# Editing a nanobody against an Hpt domain-containing protein

The starting design is a nanobody of 122 residues that lies across a mostly helical face of its target, an Hpt domain-containing protein.

Target sequence: MRNEQNSKIIDYSSALERVGGDESFLKELIDLYIEDFGEKFVQLQKAVEQENLDQVKEIGHSLKGSSGNLSLPSLQEASYQMEMAGKEKNIEKAKKALTLLDQEFRQLNEFLLKNN

Starting nanobody: QVQLQESGGGLVQAGGSLRLSCAASGRTSSLFLMGWFRQAPGKEREFVAAVYLKIGFPYNADSVKGRFTISRDNAKNTVSLQMNSLKPEDTAVYYCAARPRGQSFFGGFDYWGQGTQVTVSS

Here is the predicted structure of the unmutated complex.
């Protein structure tokens, strides 16, 4: 049981409040987030490979927003680091942020899959 | 309503390989996640592997990481579990499971197959 680590992965009470207590709707939003992240992560991999730092910034910004809306603090922070790498035109920071995003997304999914 | 049918179980010697398959039928268009669980006699059911069907992201339990690979074929509504380097500890009934979008939260699965026996002999 990892309640404090779990709240860094997802602050569930905050996320549920944001949807007015509608747990079914929250579950749908989490599923949509997972799909969106997967698609954007592929775009980020390509953008980092191509050193397209404007795209790195924009995708990082988008993921930061969606992570925050669902109260996903670790993913929000990792997305912020990606956005900043793009703003700073820092490809090495973007590579590190890509690794961090992968790690945090994997932790979210492991949490969701193991708590069945 | 979704039906799941496993296949590919059997008897294999330690170090060997098996490939399990799970076909989904019925109202499959809403399926979001499919995976495999296993249960050895006298033990609780445990997670083995899962894959998000649209994005293809797979996840494995630590106990099978590096040995088992889950994959999906959306055209056939099928997921497969390639099991390599099998150990006697992998002996269990393996269940296919599926979750539609928005049904269960935190890894819950709504649909289950009947199971297929995998026996790994020393």
């Amino acid at each position: 049981m990892r309640n404090e680590q779990n709240s860094k992965i997802i602050d569930y009470s905050s996320a549920l409040e944001r949807v007015g207590g509608d747990e079914s709707f929250l579950k749908e939003l989490i599923d949509l987030y997972i799909e969106d992240f997967g698609e954007k992560f592929v775009q980020l991999q390509k953008a980092v490979e191509q050193e397209n730092l404007d795209q790195v910034k924009e995708i990082g910004h988008s993921l930061k927003g969606s992570s925050g809306n669902l109260s996903l603090p670790s993913l929000q922070e990792a997305s912020y680091q990606m956005e900043m790498a793009g703003k700073e035109k820092n490809i090495e920071k973007a590579k590190k942020a890509l690794t961090l995003l992968d790690q945090e997304f994997r932790q979210l999914n492991e949490f969701l899959l193991k708590n069945n | 309503q979704v039906q799941l049918q496993e296949s590919g179980g059997g008897l294999v010697q330690a170090g060997g390989s098996l490939r399990l398959s799970c076909a989904a039928s019925g109202r499959t268009s809403s399926l979001f996640l499919m995976g495999w669980f296993r249960q050895a006699p006298g033990k609780e059911r445990e997670f083995v592997a899962a894959v998000y069907l649209k994005i293809g992201f797979p996840y494995n339990a630590d106990s099978v990481k590096g040995r088992f690979t889950i994959s999906r074929d959306n055209a056939k509504n099928t997921v497969s579990l390639q099991m390599n380097s099998l150990k006697p500890e992998d002996t269990a009934v393996y269940y296919c499971a599926a979750r539609p979008r928005g049904q269960s939260f935190f890894g819950g699965f709504d649909y289950w197959g009947q199971g297929t026996q995998v026996t790994v002999s020393s």

Residues are numbered sequentially along each chain, not by an antibody scheme. The binder's first loop, CDR1, rests F32 against target D31, I34 and E35. CDR2 spans target I34, G38, F105 and L113, while CDR3 reaches target K27 and L112. Binder K54, R99 and R101 form salt bridges with an acidic strip made of target D31, E35 and E39.

All structures and outcomes here come from computation, not from experiment.

## 1. Positions 57, 101 and 104

Problem: What follows from F to R at position 57, R to V at position 101 and S to Y at position 104?

Solution: The candidate ranks lower than the start. It has no reliable pose, so its contacts are unknown. The edits remove a ring lying against target G38 and F105 and a charge paired with target E35, and either loss could matter.

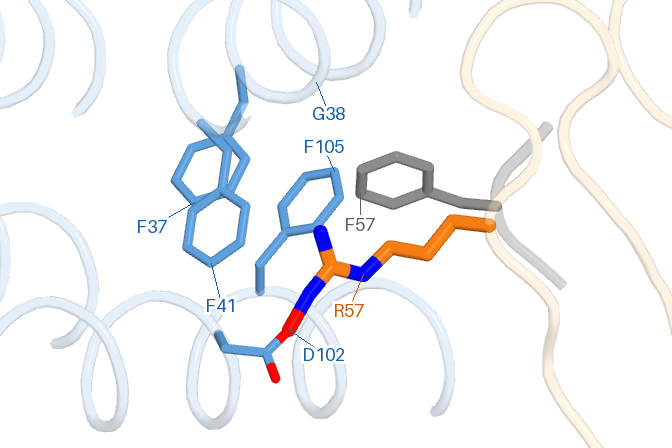
F to R at position 57, with the old side chain gray, the new one orange and target residues, including G38 and F105, blue. In every panel, a dashed line is a polar contact in that particular model; the description keeps to bonds found in a majority of the models.

## 2. Positions 105, 107 and 108

Problem: How does CDR3 take F to Y at position 105 and G to L at positions 107 and 108?

Solution: By the model, it is less likely to bind than the start, and its placement is uncertain. Originally, binder F105 touches target K27 and binder G107 shares a backbone hydrogen bond with target L112. Leucines may disallow a loop shape that flexible glycines permit.

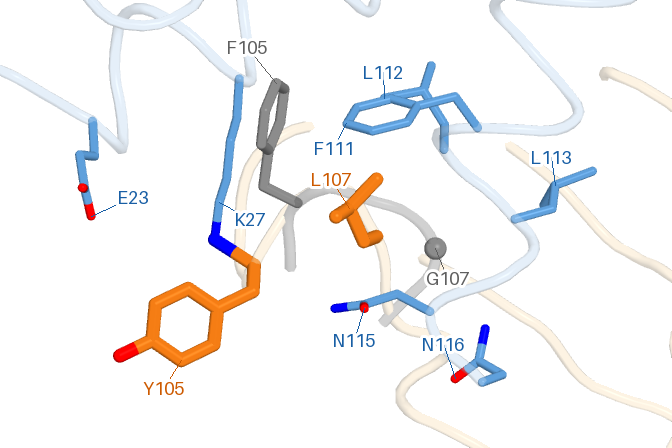
G to L at position 107 and F to Y at position 105, with target K27, L112 and N116.

## 3. Positions 57, 58 and 106

Problem: What about F to Y at position 57, P to S at position 58 and F to I at position 106?

Solution: This candidate ranks higher and becomes the best design so far. Binder Y57 keeps a ring against target F105 and trades target G38 for R106, which position 58 still only grazes. Binder I106 gives up the old ring's packing with target I10, Y12, F111 and L112. The contacts do not explain the gain.

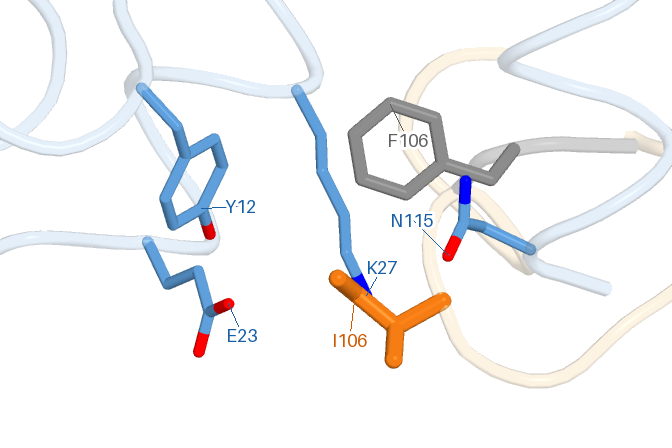
F to I at position 106, with the old binder overlaid on the new pose beside target Y12 and K27.

## 4. Positions 33, 52 and 57

Problem: How do L to F at position 33, Y to K at position 52 and Y to R at position 57 fare?

Solution: The candidate ranks far lower than candidate 3. The pose shifts, with binder F33 meeting target F25 and E28, and binder K52 pairing with that same E28. The two tyrosines' contacts with target I34, F105, R106 and N109 vanish, suggesting that they help hold CDR2 in place.

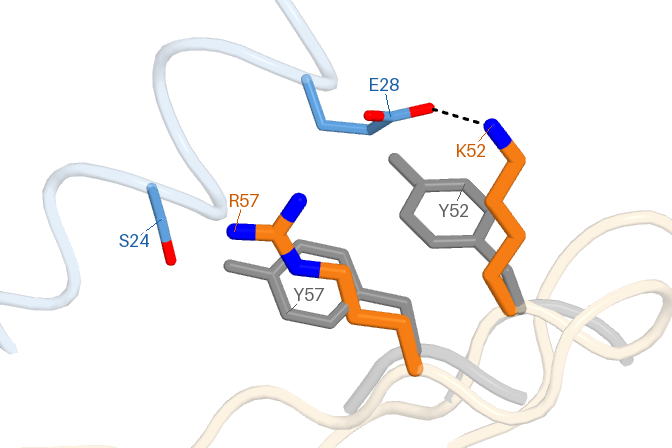
Y to R at position 57 and Y to K at position 52, with the old binder overlaid on the new pose beside target S24 and E28.

## 5. Positions 55, 105 and 108

Problem: What comes of I to S at position 55, F to E at position 105 and G to K at position 108?

Solution: The model finds this candidate more likely to bind, and all three edits carry forward. Binder S55 sits against target G38 and E39, leaving target I34 and E35. Binder E105 loses the old ring's contacts, and K108 only brushes the target. However, binder Y52 gains target E35 and F105, and binder F37 gains target N116, so the benefit may be indirect.

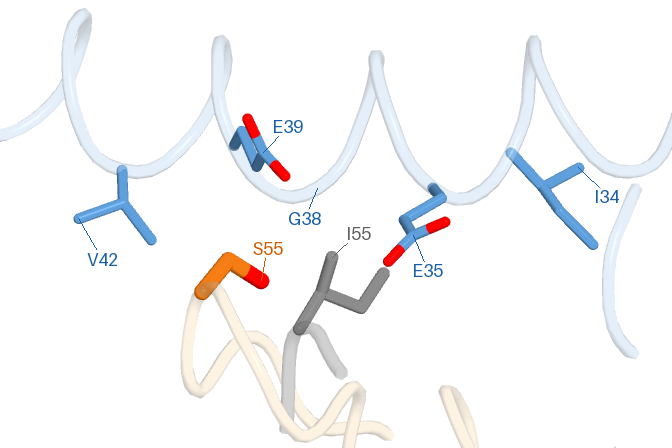
I to S at position 55, with target I34, E35, G38 and E39.

## 6. Positions 55, 103 and 106

Problem: Where do S to V at position 55, Q to L at position 103 and I to F at position 106 lead?

Solution: The result ranks lower than candidate 5. Binder I106 by now lies against target K27, I30 and L112, and phenylalanine adds no partners. Binder L103 finds no lasting contact. Binder V55 trades target G38 for E35, which binder Y52 loses, so valine may disturb its neighbours.

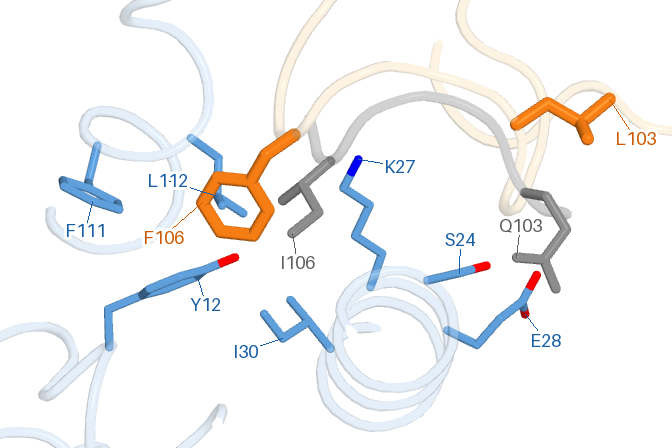
I to F at position 106 and Q to L at position 103, with target K27, I30 and L112.

## 7. Positions 52 and 109

Problem: What happens with Y to I at position 52 and F to M at position 109?

Solution: The candidate ranks higher and replaces candidate 5 as the best design so far. Binder I52 retains target I34, E35 and F105 but gives up a hydrogen bond to target N109. Binder M109 keeps target L113 and a backbone hydrogen bond to target N116, and now nestles against N116 too. Less bulky hydrophobic side chains may seat better, though neither edit is tested alone.

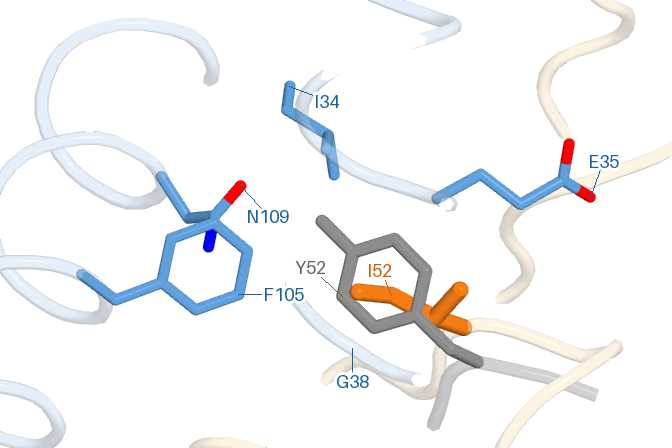
Y to I at position 52, with target I34, E35, F105 and N109.

## 8. Positions 58 and 59

Problem: What is the effect of S to G at position 58 and Y to R at position 59?

Solution: Binding is far less likely than for candidate 7, by the model. Binder Y59 lies across target R106, N109 and L113. Arginine keeps only R106 of these and gains a salt bridge to target D102. Lost packing and repulsion from target R106 may outweigh that bridge, and glycine may loosen the loop.

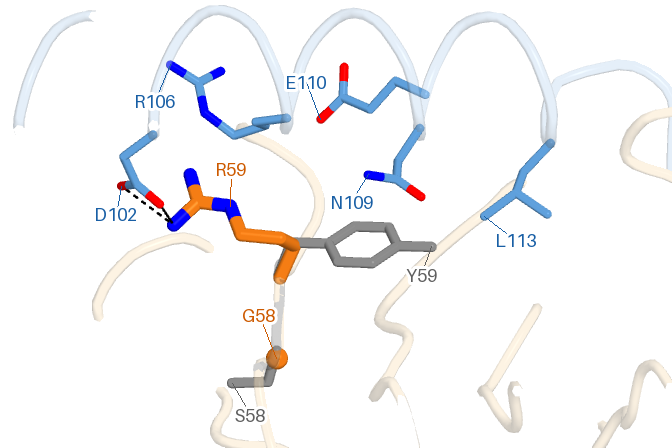
Y to R at position 59 and S to G at position 58, with target D102, R106 and L113.

## 9. Positions 52, 55 and 109

Problem: How do I to Y at position 52, S to T at position 55 and M to F at position 109 compare?

Solution: Together they rank far lower than candidate 7. Binder Y52 regains its hydrogen bond to target N109 but lacks isoleucine's contacts with target E35 and F105. Binder F109 loses packing against target N116, while T55 keeps serine's partners. Fit seems to matter more than that hydrogen bond.

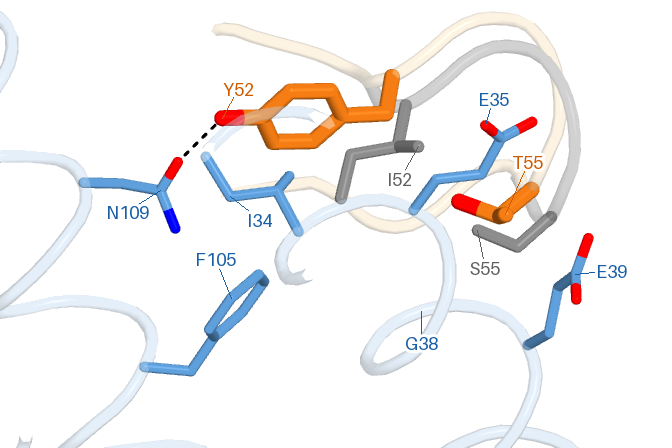
I to Y at position 52 and S to T at position 55, with target I34, G38 and N109.

## 10. Positions 101 and 108

Problem: What do R to Y at position 101 and K to T at position 108 do?

Solution: The candidate ranks lower, so candidate 7 stays. Binder Y101 replaces a salt bridge to target E35 with a hydrogen bond and packing, and position 108 remains peripheral. The acidic strip probably prefers a positive partner.

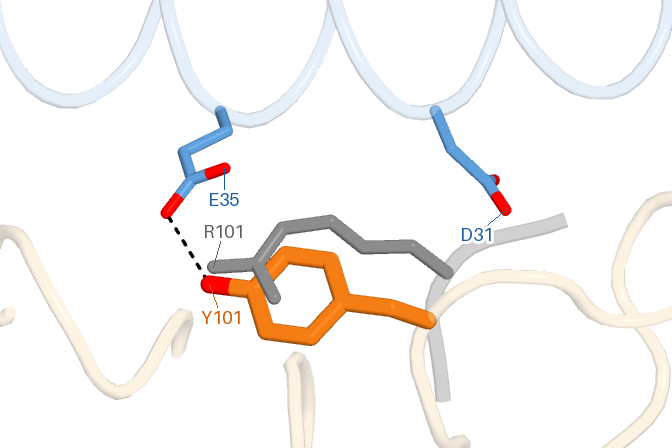
R to Y at position 101, with target D31 and E35.

## 11. Positions 55, 58 and 103

Problem: What results from S to I at position 55, S to P at position 58 and Q to L at position 103?

Solution: By the model, this candidate is far less likely to bind than candidate 7. Binder L103 gains packing with target K27, and binder P58 stays off the target. Binder I55 reaches target E35 while binder I52, K54 and Y57 each lose a contact, which suggests crowding in CDR2.

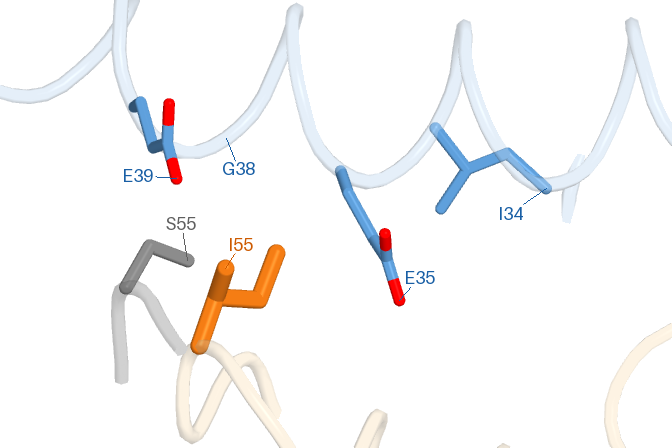
S to I at position 55, with target E35, G38 and E39.

## 12. Positions 55, 59 and 108

Problem: How does the design take S to N at position 55, Y to K at position 59 and K to Y at position 108?

Solution: It ranks far lower than candidate 7. No dependable pose emerges to explain why. As with arginine earlier, exchanging the binder's Y59 ring for a positive charge near target R106 is a plausible cost.

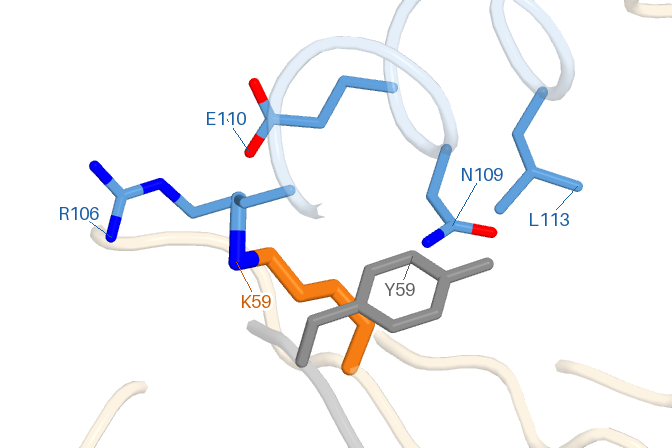
Y to K at position 59, with target R106, N109 and L113.

## 13. Positions 55, 104 and 105

Problem: What about S to T at position 55, S to G at position 104 and E to D at position 105?

Solution: This combination ranks lower than candidate 7. Binder T55 still meets target G38 and E39, binder G104 keeps the backbone hydrogen bond to target K27, and binder D105 skims that lysine as before. These contacts leave the drop unexplained.

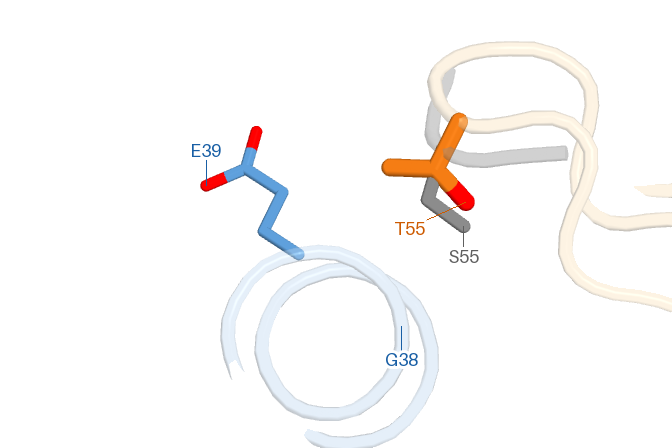
S to T at position 55, with target G38 and E39.

## 14. Positions 58, 103 and 109

Problem: Where do S to T at position 58, Q to S at position 103 and M to F at position 109 leave the design?

Solution: It is less likely to bind than candidate 7, by the model. Positions 58 and 103 hardly engage the target either way. Binder F109 again loses packing with target N116, and binder Y59 loses target R106 and L113. A rigid ring may fit less well than flexible methionine.

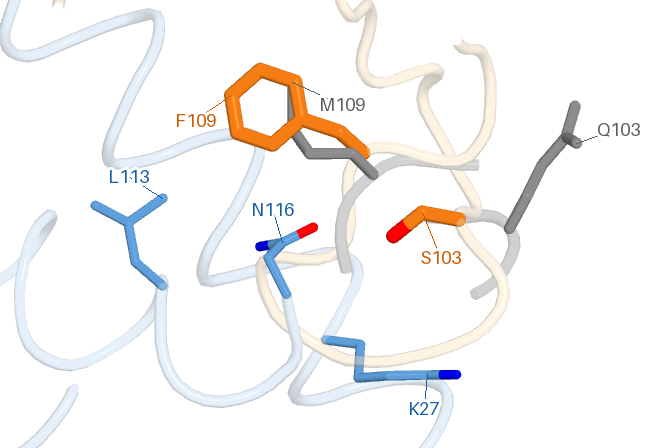
M to F at position 109 and Q to S at position 103, with target K27, L113 and N116.

## 15. Positions 32, 59 and 101

Problem: What follows from F to Y at position 32, Y to E at position 59 and R to L at position 101?

Solution: The candidate ranks far lower than candidate 7. Binder Y32 and E59 add hydrogen bonds to target D31 and N109 respectively. These apparently cannot repay the loss of position 59's contact with target L113 and position 101's salt bridge to target E35.

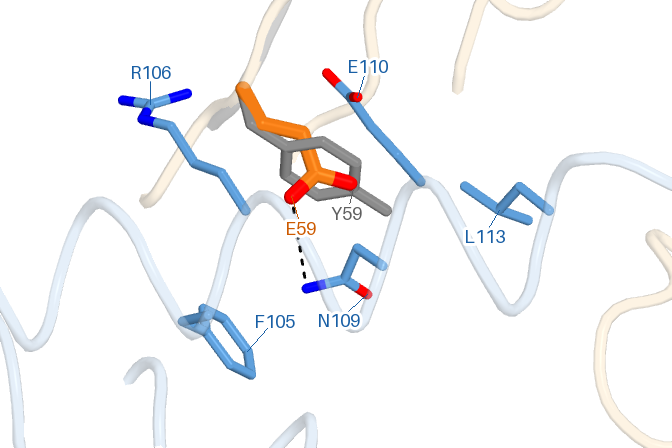
Y to E at position 59, with target R106, N109, E110 and L113.

## 16. Positions 55, 58 and 59

Problem: How do S to N at position 55, S to W at position 58 and Y to N at position 59 fare?

Solution: The model makes binding far less likely than for candidate 7. Binder N55 hydrogen-bonds to the backbone of target E35 but leaves target E39, and binder W58 finds no stable partner. Binder N59 hydrogen-bonds to target N109 yet loses target L113, probably because it is too short.

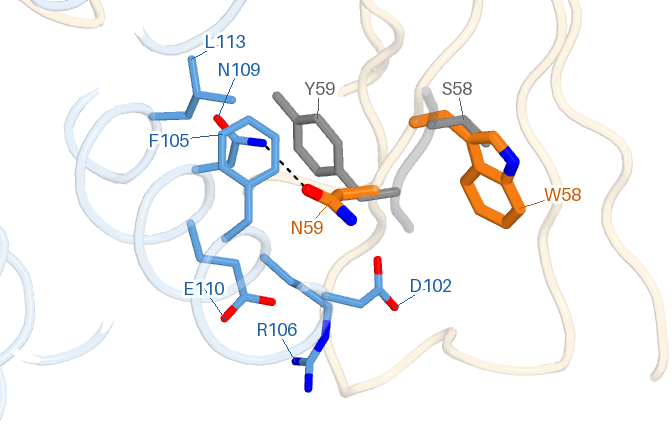
Y to N at position 59 and S to W at position 58, with target R106, N109 and L113.

## 17. Positions 55, 57 and 104

Problem: What comes of S to T at position 55, Y to N at position 57 and S to I at position 104?

Solution: The result ranks far lower than candidate 7 and cannot be placed reliably. Beforehand, binder Y57 rests against target G38, F41 and F105 and hydrogen-bonds to target D102. Small, polar asparagine probably cannot cover that aromatic patch, though the other edits may contribute.

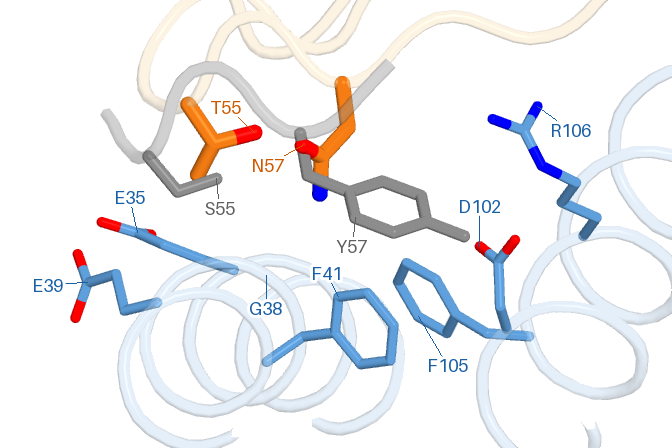
Y to N at position 57 and S to T at position 55, with target G38, F41, D102 and F105.

## What this target wants from a binder

Candidate 7 is the overall best and ranks far higher than the start, with a confidently predicted interface. It carries the edits of candidates 3, 5 and 7: I52, S55, Y57, S58, E105, I106, K108 and M109.

Final nanobody: QVQLQESGGGLVQAGGSLRLSCAASGRTSSLFLMGWFRQAPGKEREFVAAVILKSGYSYNADSVKGRFTISRDNAKNTVSLQMNSLKPEDTAVYYCAARPRGQSEIGKMDYWGQGTQVTVSS

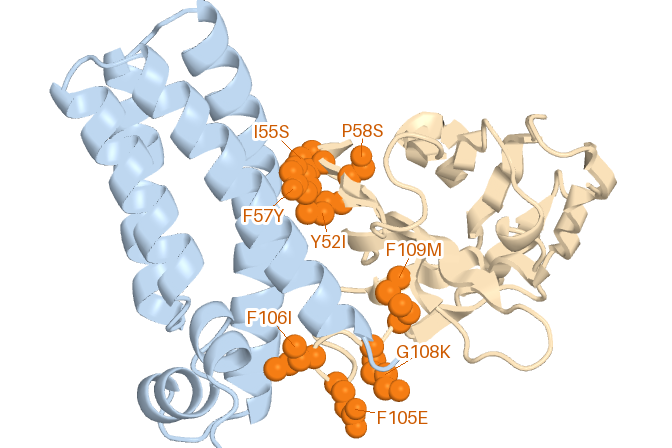
The whole final complex, with the target pale blue, the binder pale orange and side chains that differ from the start as orange spheres.

Because the edits always come in groups, preferences at single positions are inferences. The predictions favor hydrophobic cover over the helices: binder F32 and I52 on target I34, an aromatic binder Y57 on target F41 and F105, and binder Y59 stretching from target R106 to L113. Beside target G38, they favor a small serine at binder position 55.

Along the acidic strip they favor positive side chains, with binder K54, R99 and R101 pairing with target E39, D31 and E35 respectively. Near the target's C-terminus, they favor nonaromatic hydrophobic side chains, with binder I106 against target L112 and binder M109 against target L113 and N116.

The predictions disfavor charged or short polar replacements at binder positions 57 and 59, larger side chains at 55 and loss of the charge at 101. On this surface, a new hydrogen bond or salt bridge is seldom predicted to make up for lost packing.